# A minibinder for a Bacillota carbamoyl-phosphate synthase

The binder covered a patch of the glutamine-hydrolyzing carbamoyl-phosphate synthase from Bacillota where short helices meet loops. The surface mixed leucines and aromatic rings with charged and amide side chains, and the 94-residue binder faced it mainly with its third, fourth and fifth helices.

Target sequence: MKRYLILEDGSIYEGEGFGADCESSGEVVFTTGMTGYQEAITDQSYADQILVFTNPLIGNYGITLADYESLEPQIKGVVCHQVARHPDNWRMQTTLPKFLERLNIPGLQGIDTRELVKKLRIHGTLKGKITDSKENAVKIAQELKEKILLKV

Starting binder: GPPPRWRDLSEEEKEEADEILREFARIELGDEYDDELLDIEEIWDENPALFGLLFLILRRYRRSGRPWREARERYPGLFREAREFFREYLRRRR

Predicted starting complex, target first:
Amino acid sequence: MKRYLILEDGSIYEGEGFGADCESSGEVVFTTGMTGYQEAITDQSYADQILVFTNPLIGNYGITLADYESLEPQIKGVVCHQVARHPDNWRMQTTLPKFLERLNIPGLQGIDTRELVKKLRIHGTLKGKITDSKENAVKIAQELKEKILLKV
Amino acid sequence: GPPPRWRDLSEEEKEEADEILREFARIELGDEYDDELLDIEEIWDENPALFGLLFLILRRYRRSGRPWREARERYPGLFREAREFFREYLRRRR
């Protein structure tokens, strides 16, 4: 199924959806891939952010929950080049797509993350929205620009 | 590591999980609910990843005084999956 990341500057990135079937918005940030994807996704410092992974493939070891009662992910979305749908880890509990689906977090794969990260490095973070339609992209970009984020 | 099996829970956790998951089933199943047919240990061990996550979330809401309808609205996929699991479990036992 087609899914889009629309940035406040009007950029549109088209890919394939995974995880939850929902829309979400937040600051778009990237990680360099030095941290494992499960560790990054559960890192509370990324709260309210859409997380872009620079690794060519994520989810390849699935998800292994431990007693992470305090580590419920607070991210607003996952963006990557490719996600593994059939991980090669027989000890895993579930897959990354299923985990995100259960937690109502949308994902987007098939993105040129090198190009996206280059944009993010130039502009700093940009507000973005993961959505199923590009038809309203101009309106969405305008709404993102007008959004005031209260810092705590 | 693998998800905690029922036997890996403390006695306090077992008591809390039994209470929480029965309450979830009572609310979500309505007239389909049957307390005598539910074996929470068996249910948990059939899908520890699902019920571990559900338990974690519902316990957090309960401890913070937040109503579970807020959790249902936030995690509709989780609630739907768990509700359907309970329905199939009860259908097999009737």
């Amino acid at each position: 199924m087609k899914r889009y990341l629309i940035l406040e500057d009007g950029s549109i990135y088209e890919g394939e959806g995974f995880g939850a079937d929902c829309e979400s918005s937040g600051e778009v940030v990237f990680t360099t891939g030095m941290t494992g994807y499960q560790e990054a996704i559960t890192d509370q410092s990324y709260a309210d952010q859409i997380l872009v992974f620079t690794n060519p493939l994520i989810g390849n070891y699935g998800i292994t929950l431990a007693d992470y009662e305090s580590l419920e992910p607070q991210i607003k979305g996952v963006v990557c080049h490719q996600v593994a749908r059939h991980p090669d880890n027989w000890r895993m509990q579930t897959t990354l797509p299923k985990f995100l689906e259960r937690l109502n977090i949308p994902g987007l794969q098939g993105i040129d993350t090198r190009e996206l990260v280059k944009k993010l490095r130039i502009h700093g973070t940009l507000k973005g929205k993961i959505t199923d339609s590009k038809e309203n992209a101009v309106k969405i970009a305008q709404e993102l620009k007008e959004k005031i984020l209260l810092k705590v | 590591g693998p998800p905690p099996r029922w036997r890996d829970l403390s006695e306090e956790e077992k008591e809390e999980a039994d209470e929480i998951l029965r309450e979830f089933a009572r609310i979500e199943l309505g007239d389909e609910y049957d307390d005598e047919l539910l074996d929470i240990e068996e249910i948990w061990d059939e899908n520890p990843a699902l019920f571990g996550l559900l338990f974690l979330i519902l316990r957090r809401y309960r401890r913070s005084g937040r109503p579970w309808r807020e959790a249902r609205e936030r995690y509709p996929g989780l609630f739907r999956e768990a509700r359907e699991f309970f329905r199939e479990y009860l259908r097999r036992r009737r």

Nothing was tested at the bench: all structures and effects on binding came from a model. Each variant was built on the template, meaning the best design up to that point, and compared with it.

## R59→L

Binder R59, in helix 3, formed a salt bridge with target E69. Swapping it for leucine was predicted to be harmful, and the template was kept. The model could not place this variant reliably, so its contacts were uncertain. Leucine cannot pair with a carboxylate, and losing that pairing may have mattered.

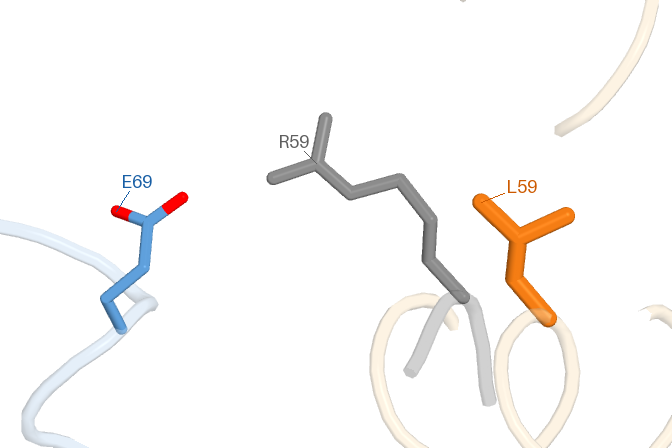
R59→L beside target E69, with the old side chain in gray, the new one in orange and target residues in blue. Each close-up shows one of several predicted models, with close polar atoms joined by dashes; the discussion ignores those that don't recur across predictions.

## G1→S

G1, at the binder's N-terminus, only grazed target T64, L65 and Q93. The swap to serine was predicted to be neutral and was not adopted. Serine brushed the same residues just as lightly, which suggested that a small hydroxyl side chain had little to add there.

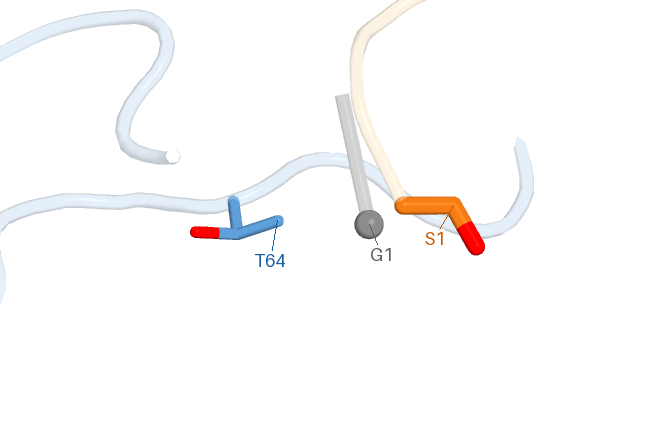
G1→S near target T64.

## W44→Y

Binder W44 sat in helix 2, with no lasting contact with the target. Tyrosine in its place was predicted to be harmless, though no improvement, so the template stayed. The new ring also kept clear of the target. Elsewhere, binder R74 lost its hydrogen bond to target Q74, at no evident cost.

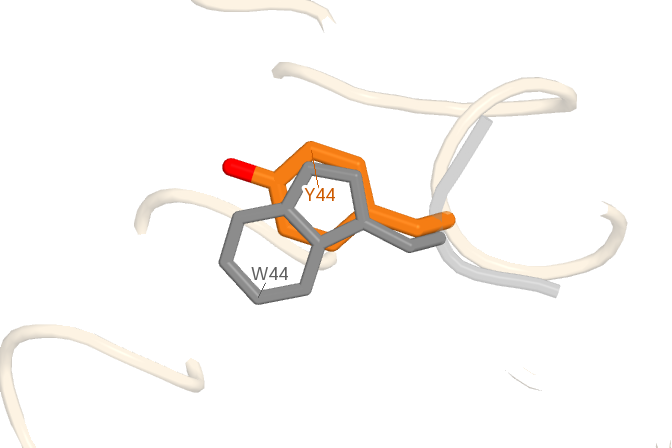
W44→Y, with no target residue close enough to be drawn.

## G1→S and A49→S

This variant paired serine at the lightly touching N-terminus with serine at binder A49, a helix 3 residue that rested against target Q93. The modelled interaction got stronger, and the variant became the template with both swaps.

S49 still lay against Q93 and added hydrogen bonds to its backbone and to target R102, while S1 only skimmed target R91. Since G1→S alone had made no difference, A49→S was the likelier source of the gain. Serine is hardly larger than alanine, so it could probably reach these polar partners without crowding them.

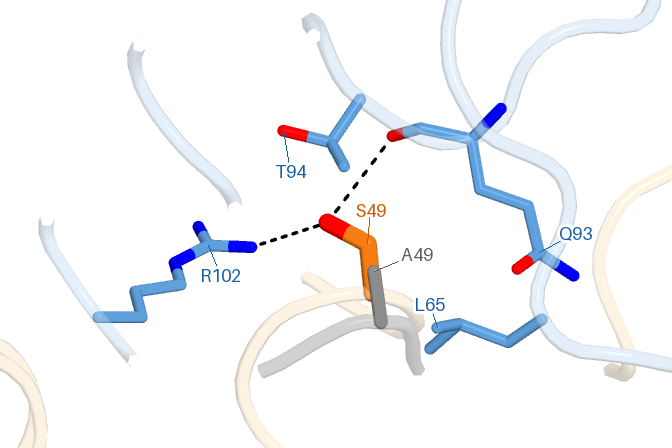
A49→S among target L65, Q93, T94 and R102.

## L53→V

Binder L53, midway along helix 3, leaned on target R102 and L103. Valine made a poorer predicted binder, and leucine was retained. V53 touched target L65 in place of those two. Its shorter, β-branched side chain probably could not reach across the hydrophobic patch, and it is also less at home in a helix.

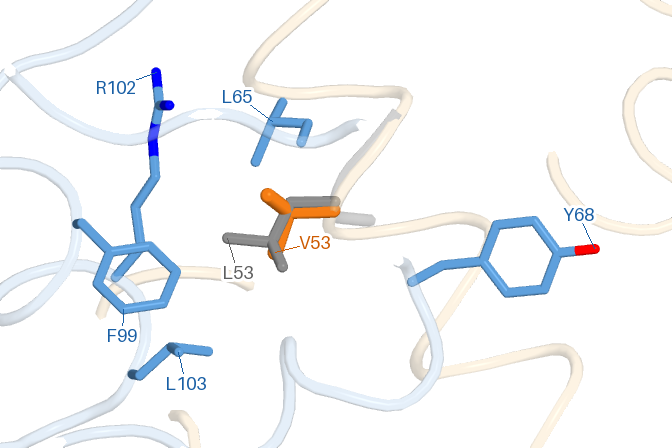
L53→V facing target L65, Y68, F99, R102 and L103.

## P76→N

At the start of binder helix 5, P76 sat against target N104. With asparagine there, the design was much less likely to bind, by the model, and was set aside. N76 made only glancing contact with N104, and a new contact between binder L53 and target F99 did not compensate. Proline's rigid ring may both have supplied a compact contact surface and set the start of the helix.

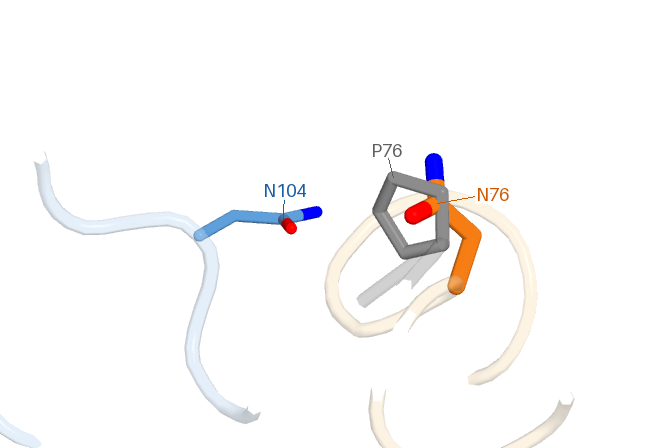
P76→N next to target N104.

## L50→D and E81→S

Both binder positions met target R102: L50 lay against it from helix 3, and E81 formed a salt bridge with it from helix 5. Together the swaps were predicted to be strongly deleterious, and neither was kept.

D50 touched R102 and formed its own salt bridge, and S81 touched and hydrogen-bonded to it. However, binder S49 lost its hydrogen bond to that arginine and L53 lost contact with it. The original mix of nonpolar cover and a long acidic partner seemed to suit R102 better, though the blame could not be divided between the swaps.

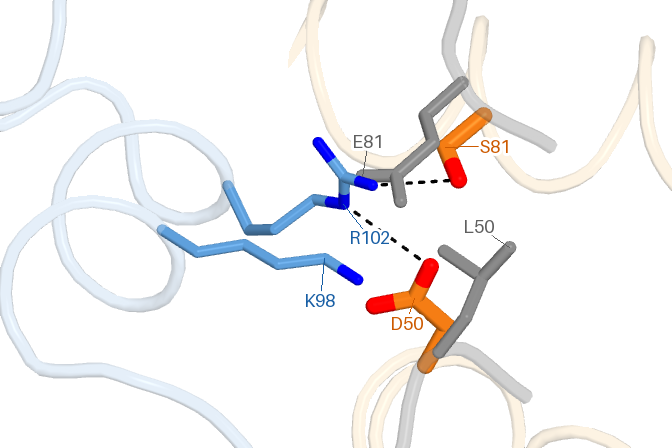
L50→D and E81→S around target K98 and R102.

## R60→N

Binder R60, late in helix 3, lay along target L71 and E72 and formed a salt bridge with E72. Asparagine was predicted to be beneficial, and this variant became the template.

N60 hardly reached E72, but R66 in the following binder loop took over the salt bridge. Binder R74 gained a hydrogen bond to the backbone of target P73, while binder Y75 lost its hydrogen bond and contact with E72. Removing the long arginine may have let neighbouring residues settle more favorably around this target loop.

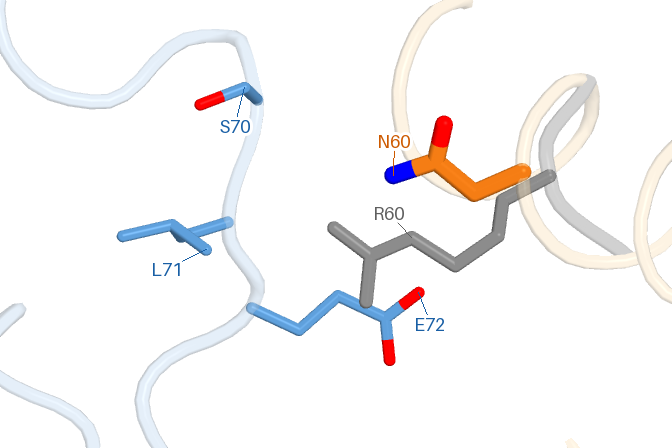
R60→N beside target S70, L71 and E72.

## K14→R

K14, in binder helix 1, had no persistent contact with the target. The swap to arginine was predicted to be helpful and was carried forward. R14 made no persistent contact either, so the interface offered no explanation for the gain.

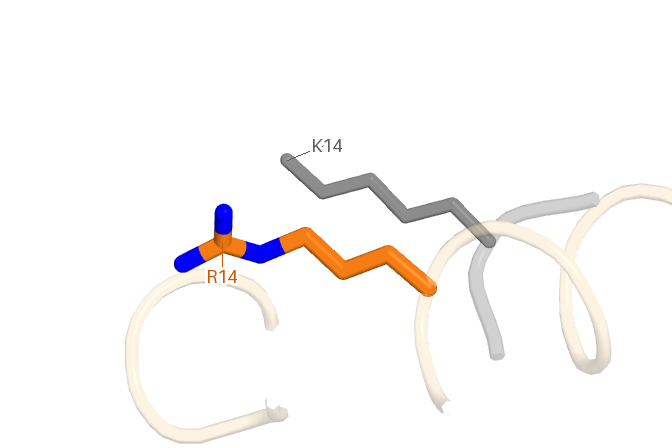
K14→R, with no target residue near enough to be drawn.

## P76→Y

Binder P76, still resting on target N104, was exchanged for tyrosine. The modelled interaction got much weaker, and the template was unchanged.

Y76 held no stable contact with the target. Gains elsewhere did not rescue it: binder I57 touched target E72, Y75 hydrogen-bonded to E72, and E81 paired with target K98. A small amide and a large aromatic had now both loosened the N104 contact, pointing to proline's shape or backbone constraint as the useful feature.

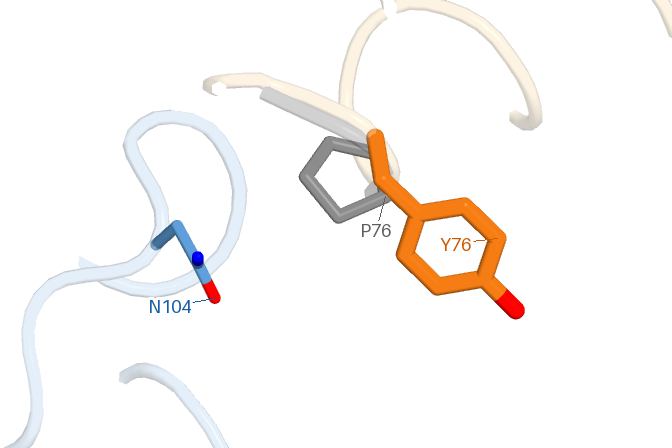
P76→Y near target N104.

## P48→A and L53→K

In binder helix 3, P48 just brushed target L65, while L53 by now nestled among target L65, F99, R102 and L103. The double swap gave a far poorer predicted binder and was dropped.

No dependable binding arrangement emerged, so new contacts could not be assigned. A lysine charge among hydrophobic residues and beside an arginine was a plausible cause, but the loss of proline was never tested alone.

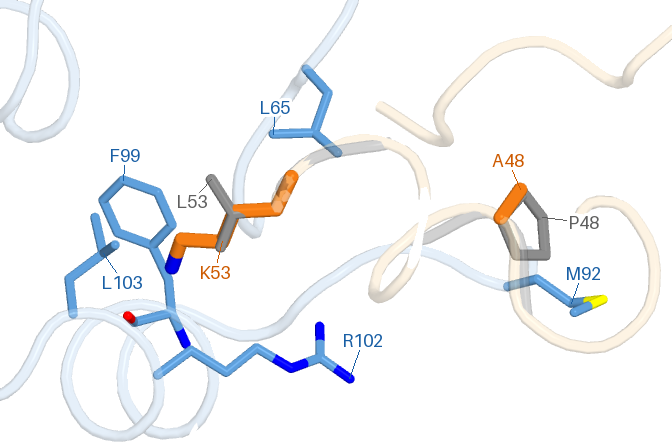
P48→A and L53→K laid onto the template's pose, near target L65, M92, F99, R102 and L103.

## N60→R

Binder N60 made only faint contact with target E72, and this swap restored the starting arginine. It was predicted to be very harmful, so asparagine stayed.

R60 regained its contact and salt bridge with E72, and the binder shifted on the target. Binder P4 met target Y68, L56 met E69, and R59 formed a salt bridge with E69. Meanwhile the links from binder L53 to F99, R66 to E72 and R74 to the P73 backbone disappeared. As with the forward swap, arginine here appeared to buy its salt bridge at the expense of a better overall fit.

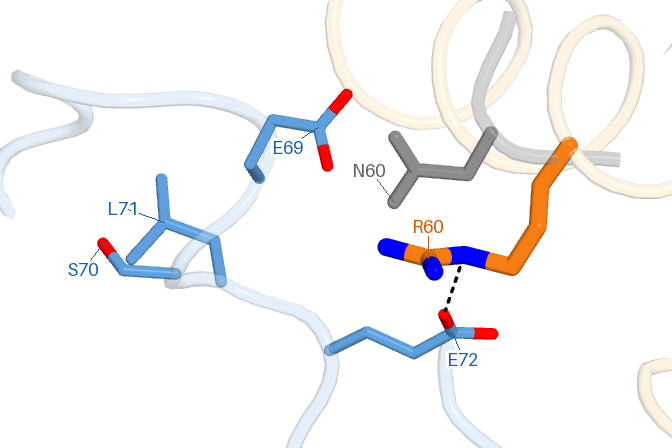
N60→R beside target E69, S70, L71 and E72.

## L53→Y and L56→W

Two helix 3 leucines became aromatics: binder L53, which touched target L65, F99, R102 and L103, and L56, which lay on target Y68. By the model, the result was far less likely to bind, and both leucines were retained.

Y53 kept L65, F99 and L103, reached Y68 and hydrogen-bonded to the backbone of target L71, but left R102. W56 covered Y68 and E69. Binder Y75 regained its contact and hydrogen bond with target E72, while R74 lost its bond to the P73 backbone. The added bulk may have disturbed the helix's seating, although neither swap was isolated.

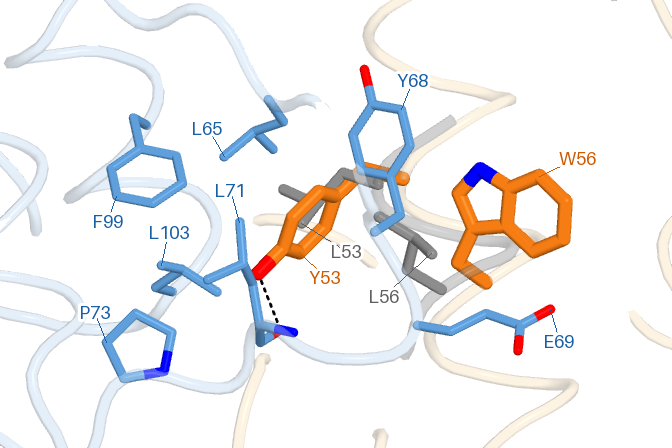
L53→Y and L56→W against target L65, Y68, E69, L71, P73, F99 and L103.

## R5→N

R5, in the binder's N-terminal loop, lightly touched target M92. Asparagine was predicted to be deleterious and was not taken up. N5 had no regular contact with the target, but losing so faint a touch did not clearly account for the result.

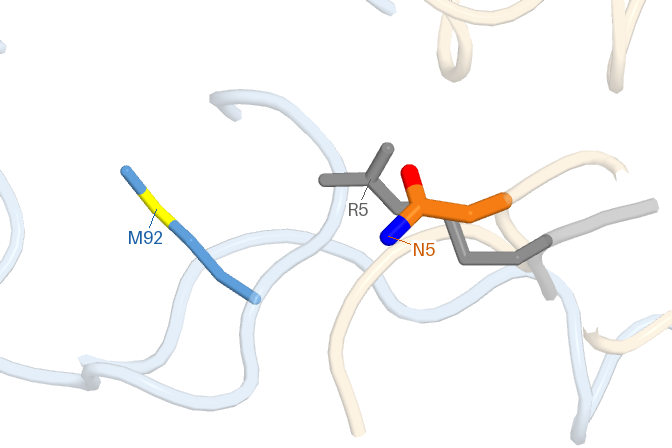
R5→N near target M92.

## L50→Q

Binder L50, lying against target R102, was this time changed alone, to glutamine. The modelled interaction weakened sharply, and leucine was kept.

Q50 still touched R102, and binder I57 and Y75 picked up contacts with target E72, including a hydrogen bond from Y75. Both polar replacements at position 50 had kept contact with the arginine yet fared badly. This suggested that the site needed a nonpolar surface against the arginine's aliphatic stem.

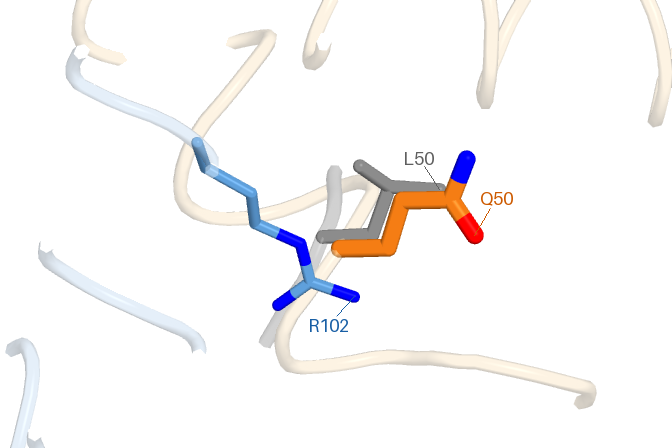
L50→Q against target R102.

## The best design and what the target favors

The best design carried G1→S, K14→R, A49→S and R60→N. It was a far better predicted binder than the start, and its interface was modelled with confidence.

Final binder: SPPPRWRDLSEEEREEADEILREFARIELGDEYDDELLDIEEIWDENPSLFGLLFLILRNYRRSGRPWREARERYPGLFREAREFFREYLRRRR

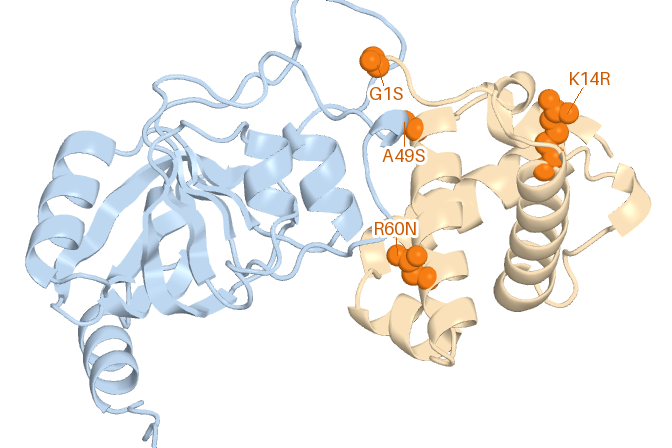
The final complex, with the target in pale blue, the binder in pale orange and side chains that differ from the start as orange spheres.

The predictions favored a centre of medium-sized aliphatic side chains. Binder L53 spanned target L65, F99, R102 and L103, with L56 on Y68 and both I57 and Y75 on L103. Around target R102 they favored mixed chemistry: nonpolar contact from binder L50 and L78, a hydrogen bond from the small S49, and a salt bridge from E81.

At the rim, they favored proline at binder 76 against target N104, and the short asparagine over arginine at 60. That left binder R66 to pair with target E72, and R74 to hydrogen-bond with target P73, Q74 and N104. Arginine was also preferred at binder 5, 14 and 59, although none of these held a steady contact in the final interface.

The predictions argued against polar residues at 50, replacing P76 and shortening L53. Charge or aromatic bulk at 53 also fared poorly, though only tested alongside other swaps. An extra salt bridge or hydrogen bond was no guarantee of better predicted binding, especially when it displaced neighbouring contacts.